User: The target is a DinB-like domain-containing protein from a Planctomycetota bacterium, possibly just one domain of it.
Its sequence: MNDSSAPLQLSSAEHLSRSLAAITALCEQVPEDQGSVRPETDSWSLNEILGHLLDEEREDFRARIQLLLEDPCEEWPAIDPETWVEERQYRHRSTRELLRLFQDERQRSIGWLRSLDDPDWYREKEHPSGSFSLRAGDLLLSWVAHDLAHIKQLARWHLSQNAEGFDPFRDDYAF
The starting antibody Fv, heavy and light: VH: QVQLVQSGAEVKKPGSSVKVSCKASGYNLMDSPIHWVRQAPGQGLEWIGYILALFGKAEYNQKFKDKATITADESTNTAYMELSSLRSEDTAVYYCARETDVSHYWGQGTLVTVSS VL: DIQMTQSPSTLSASVGDRVTITCSASSSVKYSHWYQQKPGKAPKLLIYTTSKLASGVPARFSGSGSGTEFTLTISSLQPDDFATYYCHQANNFPQTFGQGTKVEVK

Computed backbone of the complex, before any changes:
């Protein structure tokens, strides 16, 4: 249950901590040789989803909020997260390594959020595209939503793997 | 590699409808909006609207509010635009598009021809 | 709606020419973005936020302007640059494009 009277950074840290637990549960027991499987040619594998989450943690959400709160005159560096997934070659890396890296970055993020003293969540900055502006609070809540979107993606990845190896049984009764 | 691949050309009669698909690959369509833009033959570009796939929420240029319905299917990573009550003036190439900080990705376009 | 009006509608030029296209907005906009489109192809972003080059765009392209007046410049036209160019604003709802400028071989 969200406590609407709690500081935004504390309630969001709790959401991010729960999302970490869910992501961990969905990834930690996947065999290393399965983490590189793309359900379709144009889809991400489990490893690529983890790498994306890692990049967004370090170089999007945490970084952009930190700059906005601590040095609002500093421009946000342009980012290209989808290109990074290929460039950084996440597909064939160890699933356990990627999960540990994400867990470490998330713990740093939670610790940082909990350390904030009366941050100005209304401080705003123009997005690098020039099409809109974002407040620090918008980024924070978008960070929480981003986790949930990728938890759905991880669940779909698992569903795609569920059909394999269950012949003659079927898994589609409830759909 | 980020790509947007659209469904093929359609020939339709006035009064009918058409549904154009836009399949995203190389990224999750929940991570950013998908925009729809049209271009009538020999004419410029018109922005139709966009969808935030995570929330199932679409916003429309008022001109197209009663013409277009934009949806998304997260399970297939595909956005759709349905055009209703087609008229000859709706003949155009329809594009889906996504922007990043430093680039834009456009589908190849779908020609919809409305003729009797 | 904010109308974006480009000038000229058609421009004849030779390889090596300096080409200038202007875009006037019916009321003040924060930025103009610029696109290149070749026949049968989707538009390609050249310039965003008035003056910044999109990824992979050659340095011969530049943009400037503010308020209601914006300019795209090609410093030395190349064979690949014969195309139609569009300005675009996205800060005011709904997003709108200019009517286009066709740059063709003289």
């Amino acid at each position: 249950m969200n406590d609407s009277s709690a500081p935004l950074q504390l309630s969001s840290a709790e959401h991010l901590s729960r999302s970490l637990a869910a992501i961990t549960a969905l990834c930690e027991q996947v065999p290393e040789d399965q983490g590189s499987v793309r359900p379709e040619t144009d889809s991400w594998s489990l490893n690529e989803i983890l790498g994306h989450l890692l990049d967004e943690e370090r170089e999007d959400f945490r970084a952009r909020i930190q700059l906005l709160l601590e040095d609002p005159c500093e421009e946000w560096p342009a980012i290209d997260p989808e290109t990074w997934v290929e460039e950084r070659q996440y597909r064939h890396r160890s699933t356990r390594e990627l999960l540990r890296l994400f867990q470490d970055e998330r713990q740093r993020s939670i610790g940082w959020l909990r350390s904030l003293d009366d941050p100005d969540w209304y401080r705003e900055k123009e997005h690098p595209s020039g099409s809109f502006s974002l407040r620090a609070g918008d980024l924070l809540l978008s960070w929480v939503a981003h986790d949930l979107a990728h938890i759905k993606q991880l669940a779909r990845w698992h569903l795609s793997q569920n059909a394999e190896g269950f012949d003659p049984f079927r898994d589609d009764y409830a759909f | 590699q980020v790509q947007l691949v659209q469904s093929g050309a359609e020939v339709k009669k006035p009064g009918s409808s058409v549904k154009v698909s836009c399949k995203a690959s190389g990224y999750n369509l929940m991570d950013s909006p998908i925009h729809w833009v049209r271009q009538a033959p020999g004419q410029g570009l018109e922005w139709i609207g966009y969808i935030l796939a995570l929330f199932g929420k679409a916003e429309y240029n008022q001109k197209f509010k009663d013409k277009a319905t934009i949806t998304a299917d997260e399970s297939t990573n595909t956005a759709y635009m349905e055009l209703s009550s087609l008229r000859s003036e709706d003949t155009a190439v329809y594009y889906c598009a996504r922007e990043t900080d430093v680039s834009h990705y456009w589908g190849q376009g779908t020609l919809v021809t409305v003729s009797s | 709606d904010i109308q974006m009006t480009q000038s000229p509608s058609t421009l004849s030029a030779s390889v090596g020419d300096r080409v200038t296209i202007t875009c006037s907005a019916s009321s003040s906009v924060k930025y103009s973005h610029w696109y290149q489109q070749k026949p049968g192809k989707a538009p390609k972003l050249l310039i965003y936020t008035t003056s910044k080059l999109a990824s992979g765009v050659p340095a011969r392209f530049s943009g400037s302007g503010s308020g209601t007046e914006f300019t795209l410049t090609i410093s030395s036209l190349q064979p690949d640059d014969f195309a139609t160019y569009y300005c675009h604003q996205a800060n005011n709802f709904p997003q709108t494009f200019g009517q286009g400028t066709k740059v063709e071989v003289k």
Where is the site?

Reply: It spans helices bearing H52, R64, E82 and A145 to R156, plus loops around W44, I79 and G130. Numbering runs sequentially along each chain, without an antibody scheme. Every structure and binding verdict here comes from computation rather than experiment.

User: Heavy G to A at position 26, light Y to F at 31 and light A to P at 90: good idea or bad?

Reply: Bad; predicted binding drops. Heavy A26 gains backbone hydrogen bonds to target D42 and W44, and light P90 rests on G130. Light F31, however, lacks the hydroxyl that bonded to target E126. That may be the cost, though the swaps come together.

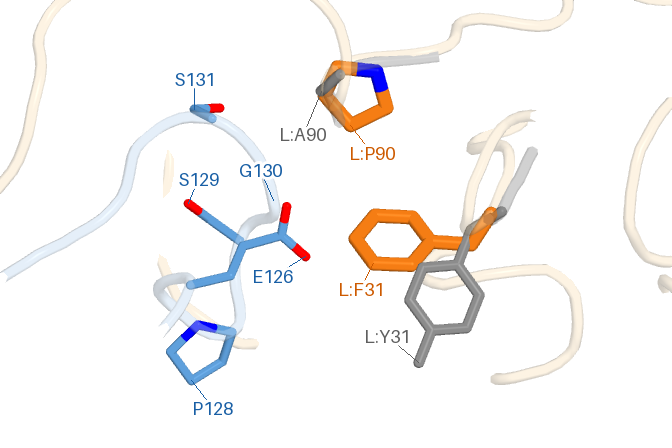
Light Y to F at 31 and A to P at 90 near target E126, S129 and G130, with old side chains gray, new ones orange and target residues blue. Throughout, dashed lines are the polar contacts of just the one model drawn; only those that persist from model to model count as bonds in the text.

User: Imagine a mutant with only heavy D to R at position 101. How does its affinity compare?

Reply: Far lower, by prediction. In CDR-H3, D101 forms a salt bridge with target R64 and hydrogen bonds to H127 and the I79 backbone. With arginine, no reliable pose emerges, plausibly because a long positive side chain now faces R64.

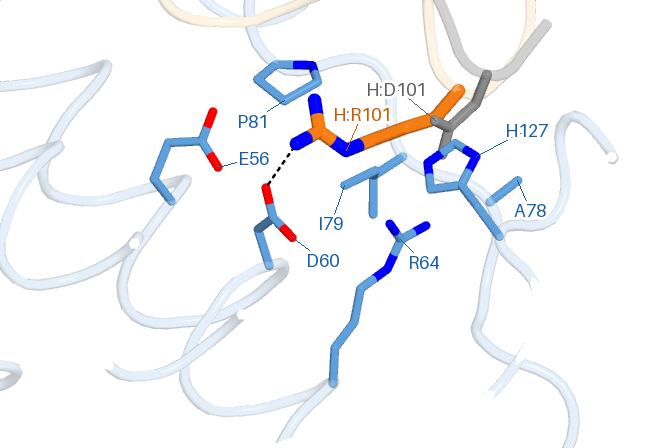
Heavy D to R at 101, with target R64, I79 and H127.

User: How do heavy D to V at position 101 and light Y to Q at 48 alter recognition?

Reply: Predicted recognition worsens sharply, and the model cannot place this mutant with confidence. Valine offers neither aspartate's charge nor its hydrogen bonds. Light framework Y48 only grazes target P128 and S129, so losing D101 is the likelier cause.

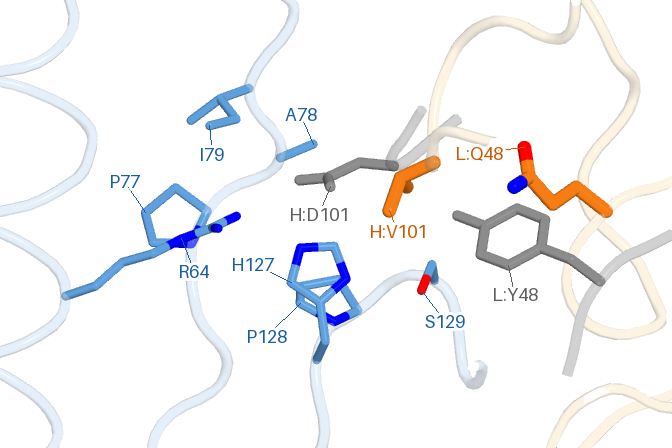
Heavy D to V at 101 and light Y to Q at 48, with target R64, H127, P128 and S129.

User: Is heavy D to Y at position 31 a gain, a loss or neutral?

Reply: A predicted loss. In CDR-H1, D31 hydrogen bonds to target H52 and H150, whereas tyrosine lies against H146 and A149. These histidines seem to prefer a carboxylate, even with the target's negative E82 nearby.

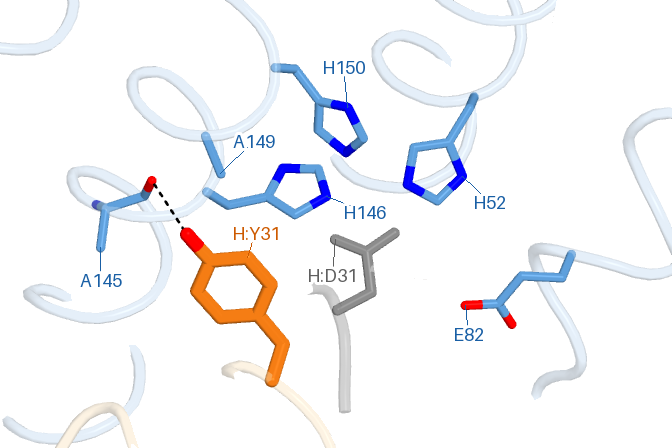
Heavy D to Y at 31, with target H52, H146, A149 and H150.

User: After heavy R to T at position 98, does the binder attach better?

Reply: No, it is expected to attach less well. R98, at the base of CDR-H3, forms a salt bridge with target E82. Short, neutral threonine makes no lasting contact, suggesting that reach and charge matter here.

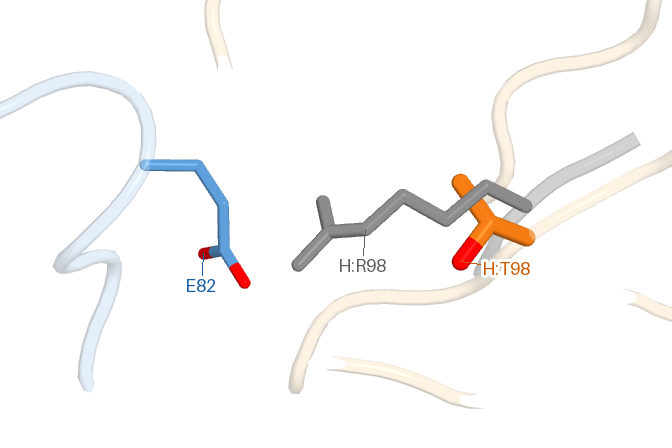
Heavy R to T at 98, with target E82.

User: Heavy E to D at position 99, light K to N at 30 and light N to S at 91: good idea?

Reply: Bad; computed binding drops steeply. Heavy D99 gains a hydrogen bond to target S131, but light position 30 trades its salt bridge with E126 for a hydrogen bond, and light 91 loses its bond to the G130 backbone. A looser hold on this stretch may explain it, though no swap is isolated.

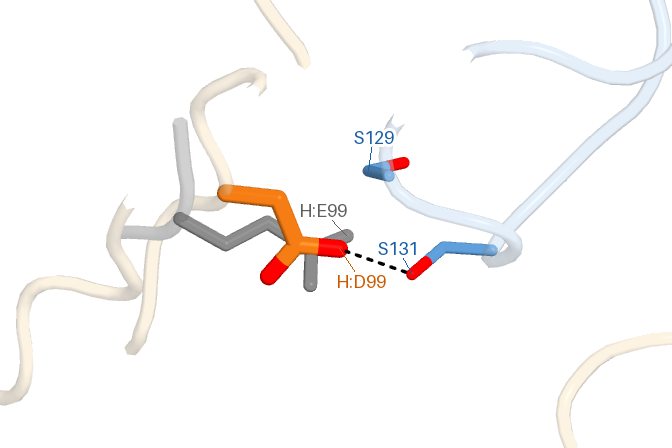
Heavy E to D at 99, with target S129 and S131.

User: Suppose only light position 91 changes, N to F. How does affinity compare?

Reply: Predicted affinity is higher. This CDR-L3 residue gives up its hydrogen bond to the target's G130 backbone, and the ring spreads across E126, G130, S131 and F132. Broad packing apparently outweighs the polar bond. This mutant becomes the parent sequence.

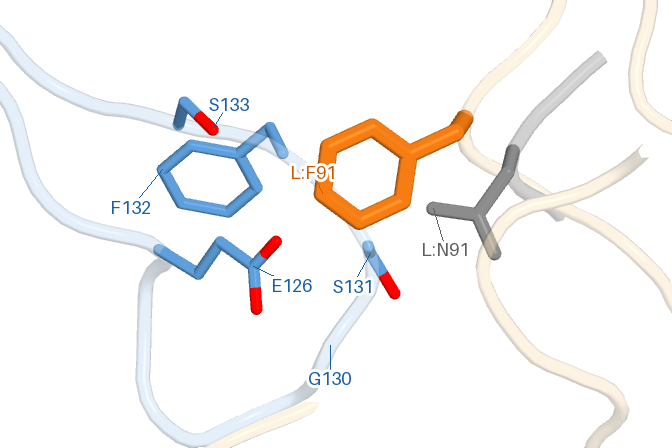
Light N to F at 91, with target E126, G130, S131 and F132.

User: What happens to recognition with heavy L to F at position 54, heavy R to N at 98 and light F to Y at 91?

Reply: It worsens in the model. Heavy F54 adds target L148 to leucine's contacts with A145 and A149, and light Y91 bonds to S133 but leaves E126. Heavy N98 loses the E82 salt bridge, as threonine does, so the rings are not necessarily at fault.

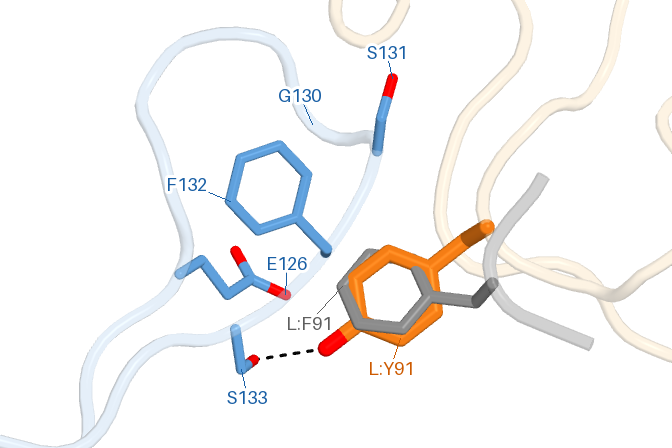
Light F to Y at 91, with target E126 and G130 to S133.

User: How would you label light Y to L at position 31: gain, loss or neutral?

Reply: A computed loss. In CDR-L1, leucine still touches target G130 but gives up tyrosine's hydrogen bond and packing with E126. A new salt bridge from light K52 to target E75 does not compensate. Phenylalanine also loses E126, which points to the hydroxyl.

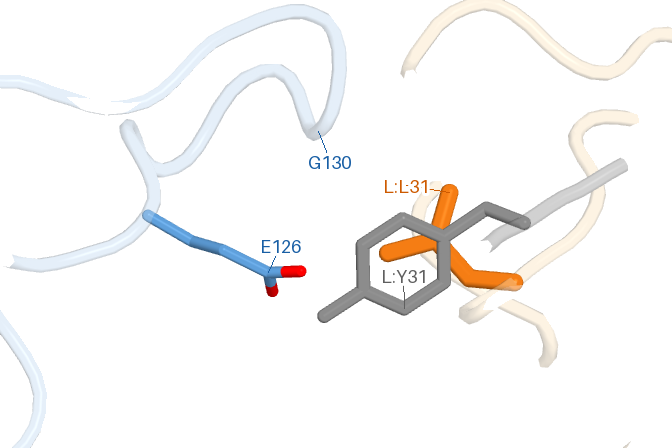
Light Y to L at 31, with target E126 and G130.

User: Does it attach better with heavy G to T at position 26, light K to H at 30 and light F to S at 91?

Reply: No, less well, by prediction. Heavy T26 only brushes target D42 and W44, and light H30 hydrogen bonds to E126 in place of the salt bridge. Light S91 loses all the ring's packing, a likely contributor, though the blame cannot be divided.

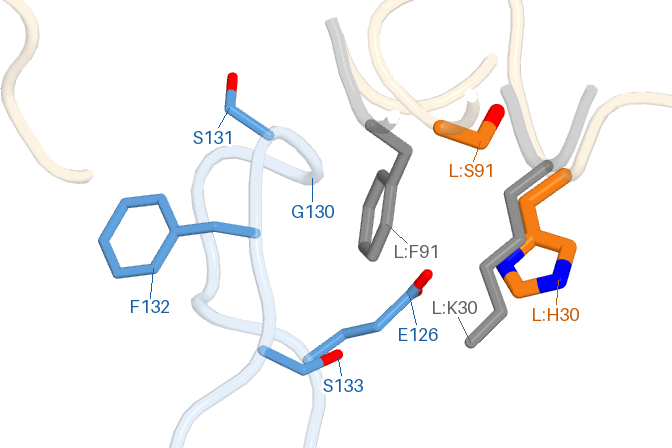
Light F to S at 91 and K to H at 30, with target E126 and G130 to S133.

User: Heavy Y to W at position 27 with light A to H at 90: good idea or bad?

Reply: Bad; modelled binding falls. Heavy W27 leans on target E82 just as tyrosine does, and light H90 turns packing on S131 into a hydrogen bond. Elsewhere, heavy S25 loses its bond to D42 and heavy L54 leaves A145. The contacts give no clear cause.

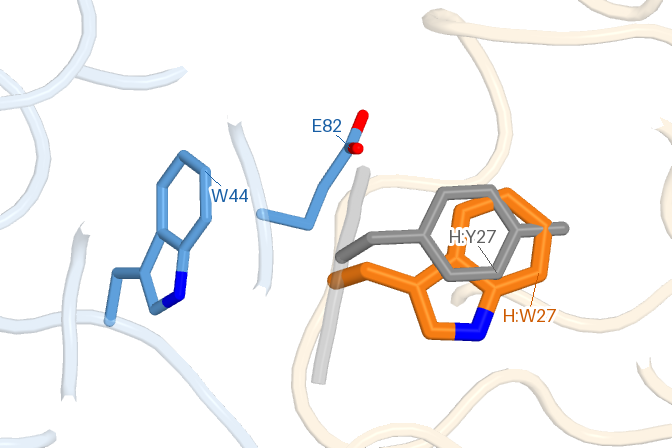
Heavy Y to W at 27, with target W44 and E82.

User: Picture heavy D to E at position 31 with heavy S to R at 103. How does affinity compare?

Reply: It is expected to exceed that of the parent sequence. The longer E31 keeps the hydrogen bonds to target H52 and H150 and adds H146, despite lying near negative E56 and E82. In CDR-H3, R103 forms a salt bridge with target D80, where serine has no stable contact. Either could be responsible, and both carry forward.

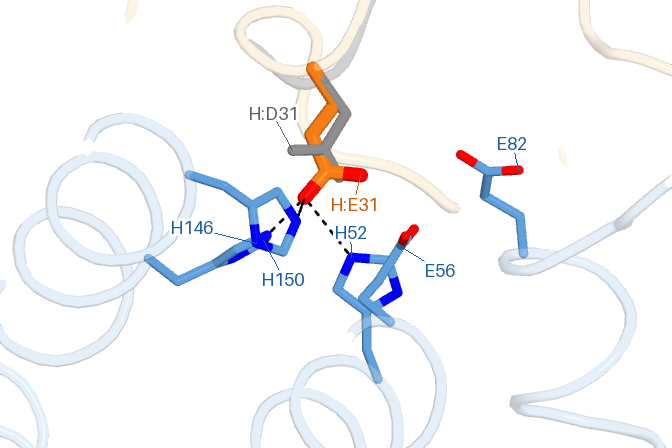
Heavy D to E at 31, with target H52, H146 and H150.

User: How is recognition altered by heavy N to P at position 28, M to F at 30 and A to P at 53?

Reply: Predicted recognition improves. P28 keeps asparagine's contact with target Q153 and adds W44. F30 extends methionine's packing from A149 to H150 and Q153. Position 53 has no persistent target contact before or after. Wider packing plausibly helps, but the credit belongs to the set, which joins the parent sequence.

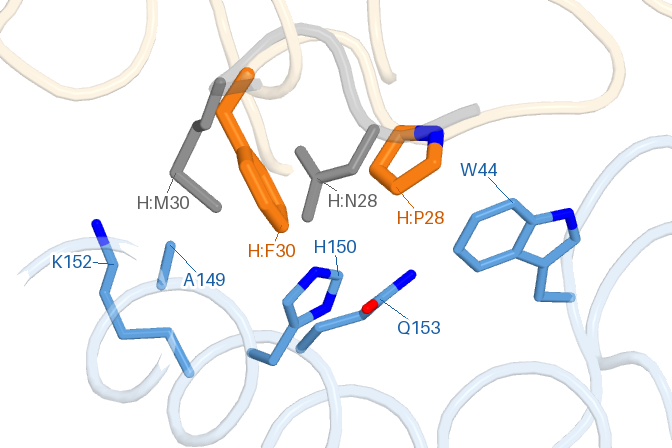
Heavy M to F at 30 and N to P at 28, with target W44, A149, H150 and Q153.

User: Heavy P to A at position 28: gain, loss or neutral?

Reply: A predicted loss. Alanine leaves target W44 and hardly reaches Q153, while heavy V2 slips off E82. Proline's ring probably fills that space and may also stiffen CDR-H1, so it stays.

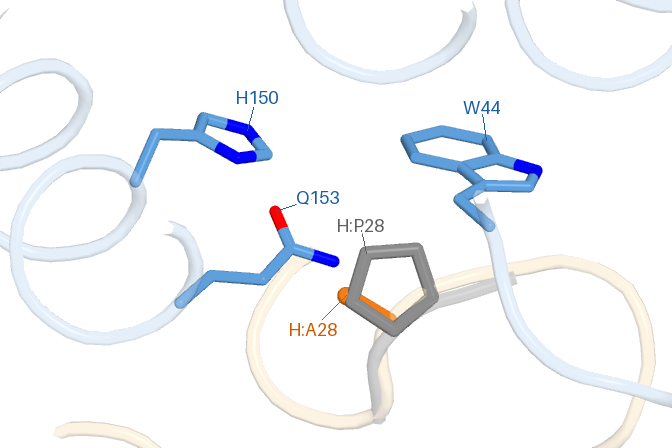
Heavy P to A at 28, with target W44 and Q153.

User: Which design is best overall?

Reply: The one with heavy P28, F30, E31, P53 and R103, plus light F91. It is predicted to bind far better than the start, with a confidently modelled interface.
Its sequence: VH: QVQLVQSGAEVKKPGSSVKVSCKASGYPLFESPIHWVRQAPGQGLEWIGYILPLFGKAEYNQKFKDKATITADESTNTAYMELSSLRSEDTAVYYCARETDVRHYWGQGTLVTVSS VL: DIQMTQSPSTLSASVGDRVTITCSASSSVKYSHWYQQKPGKAPKLLIYTTSKLASGVPARFSGSGSGTEFTLTISSLQPDDFATYYCHQAFNFPQTFGQGTKVEVK

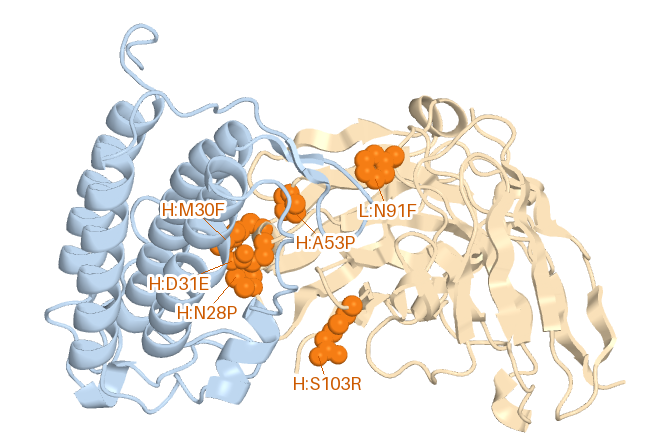
The whole final complex, with the target pale blue, the binder pale orange and side chains that differ from the start as orange spheres.

User: What does this target want from a binder?

Reply: On the heavy chain, the predictions favor aspartate at 101 for target R64, H127 and I79, arginine at 98 for E82, and a carboxylate at 31 for the histidines. Proline at 28 suits target W44 and Q153. Glutamate at 31, phenylalanine at 30, proline at 53 and arginine at 103 are favored only as parts of combined swaps.

On the light chain, they favor phenylalanine at 91 across target G130 to F132, tyrosine at 31 for E126 and, less certainly, lysine at 30 for the same glutamate.

They argue against reversing or removing the charge at heavy 101, neutralizing heavy 31 or 98, and shrinking heavy 28 or light 31 and 91. New contacts seem a poor trade when they cost these anchors.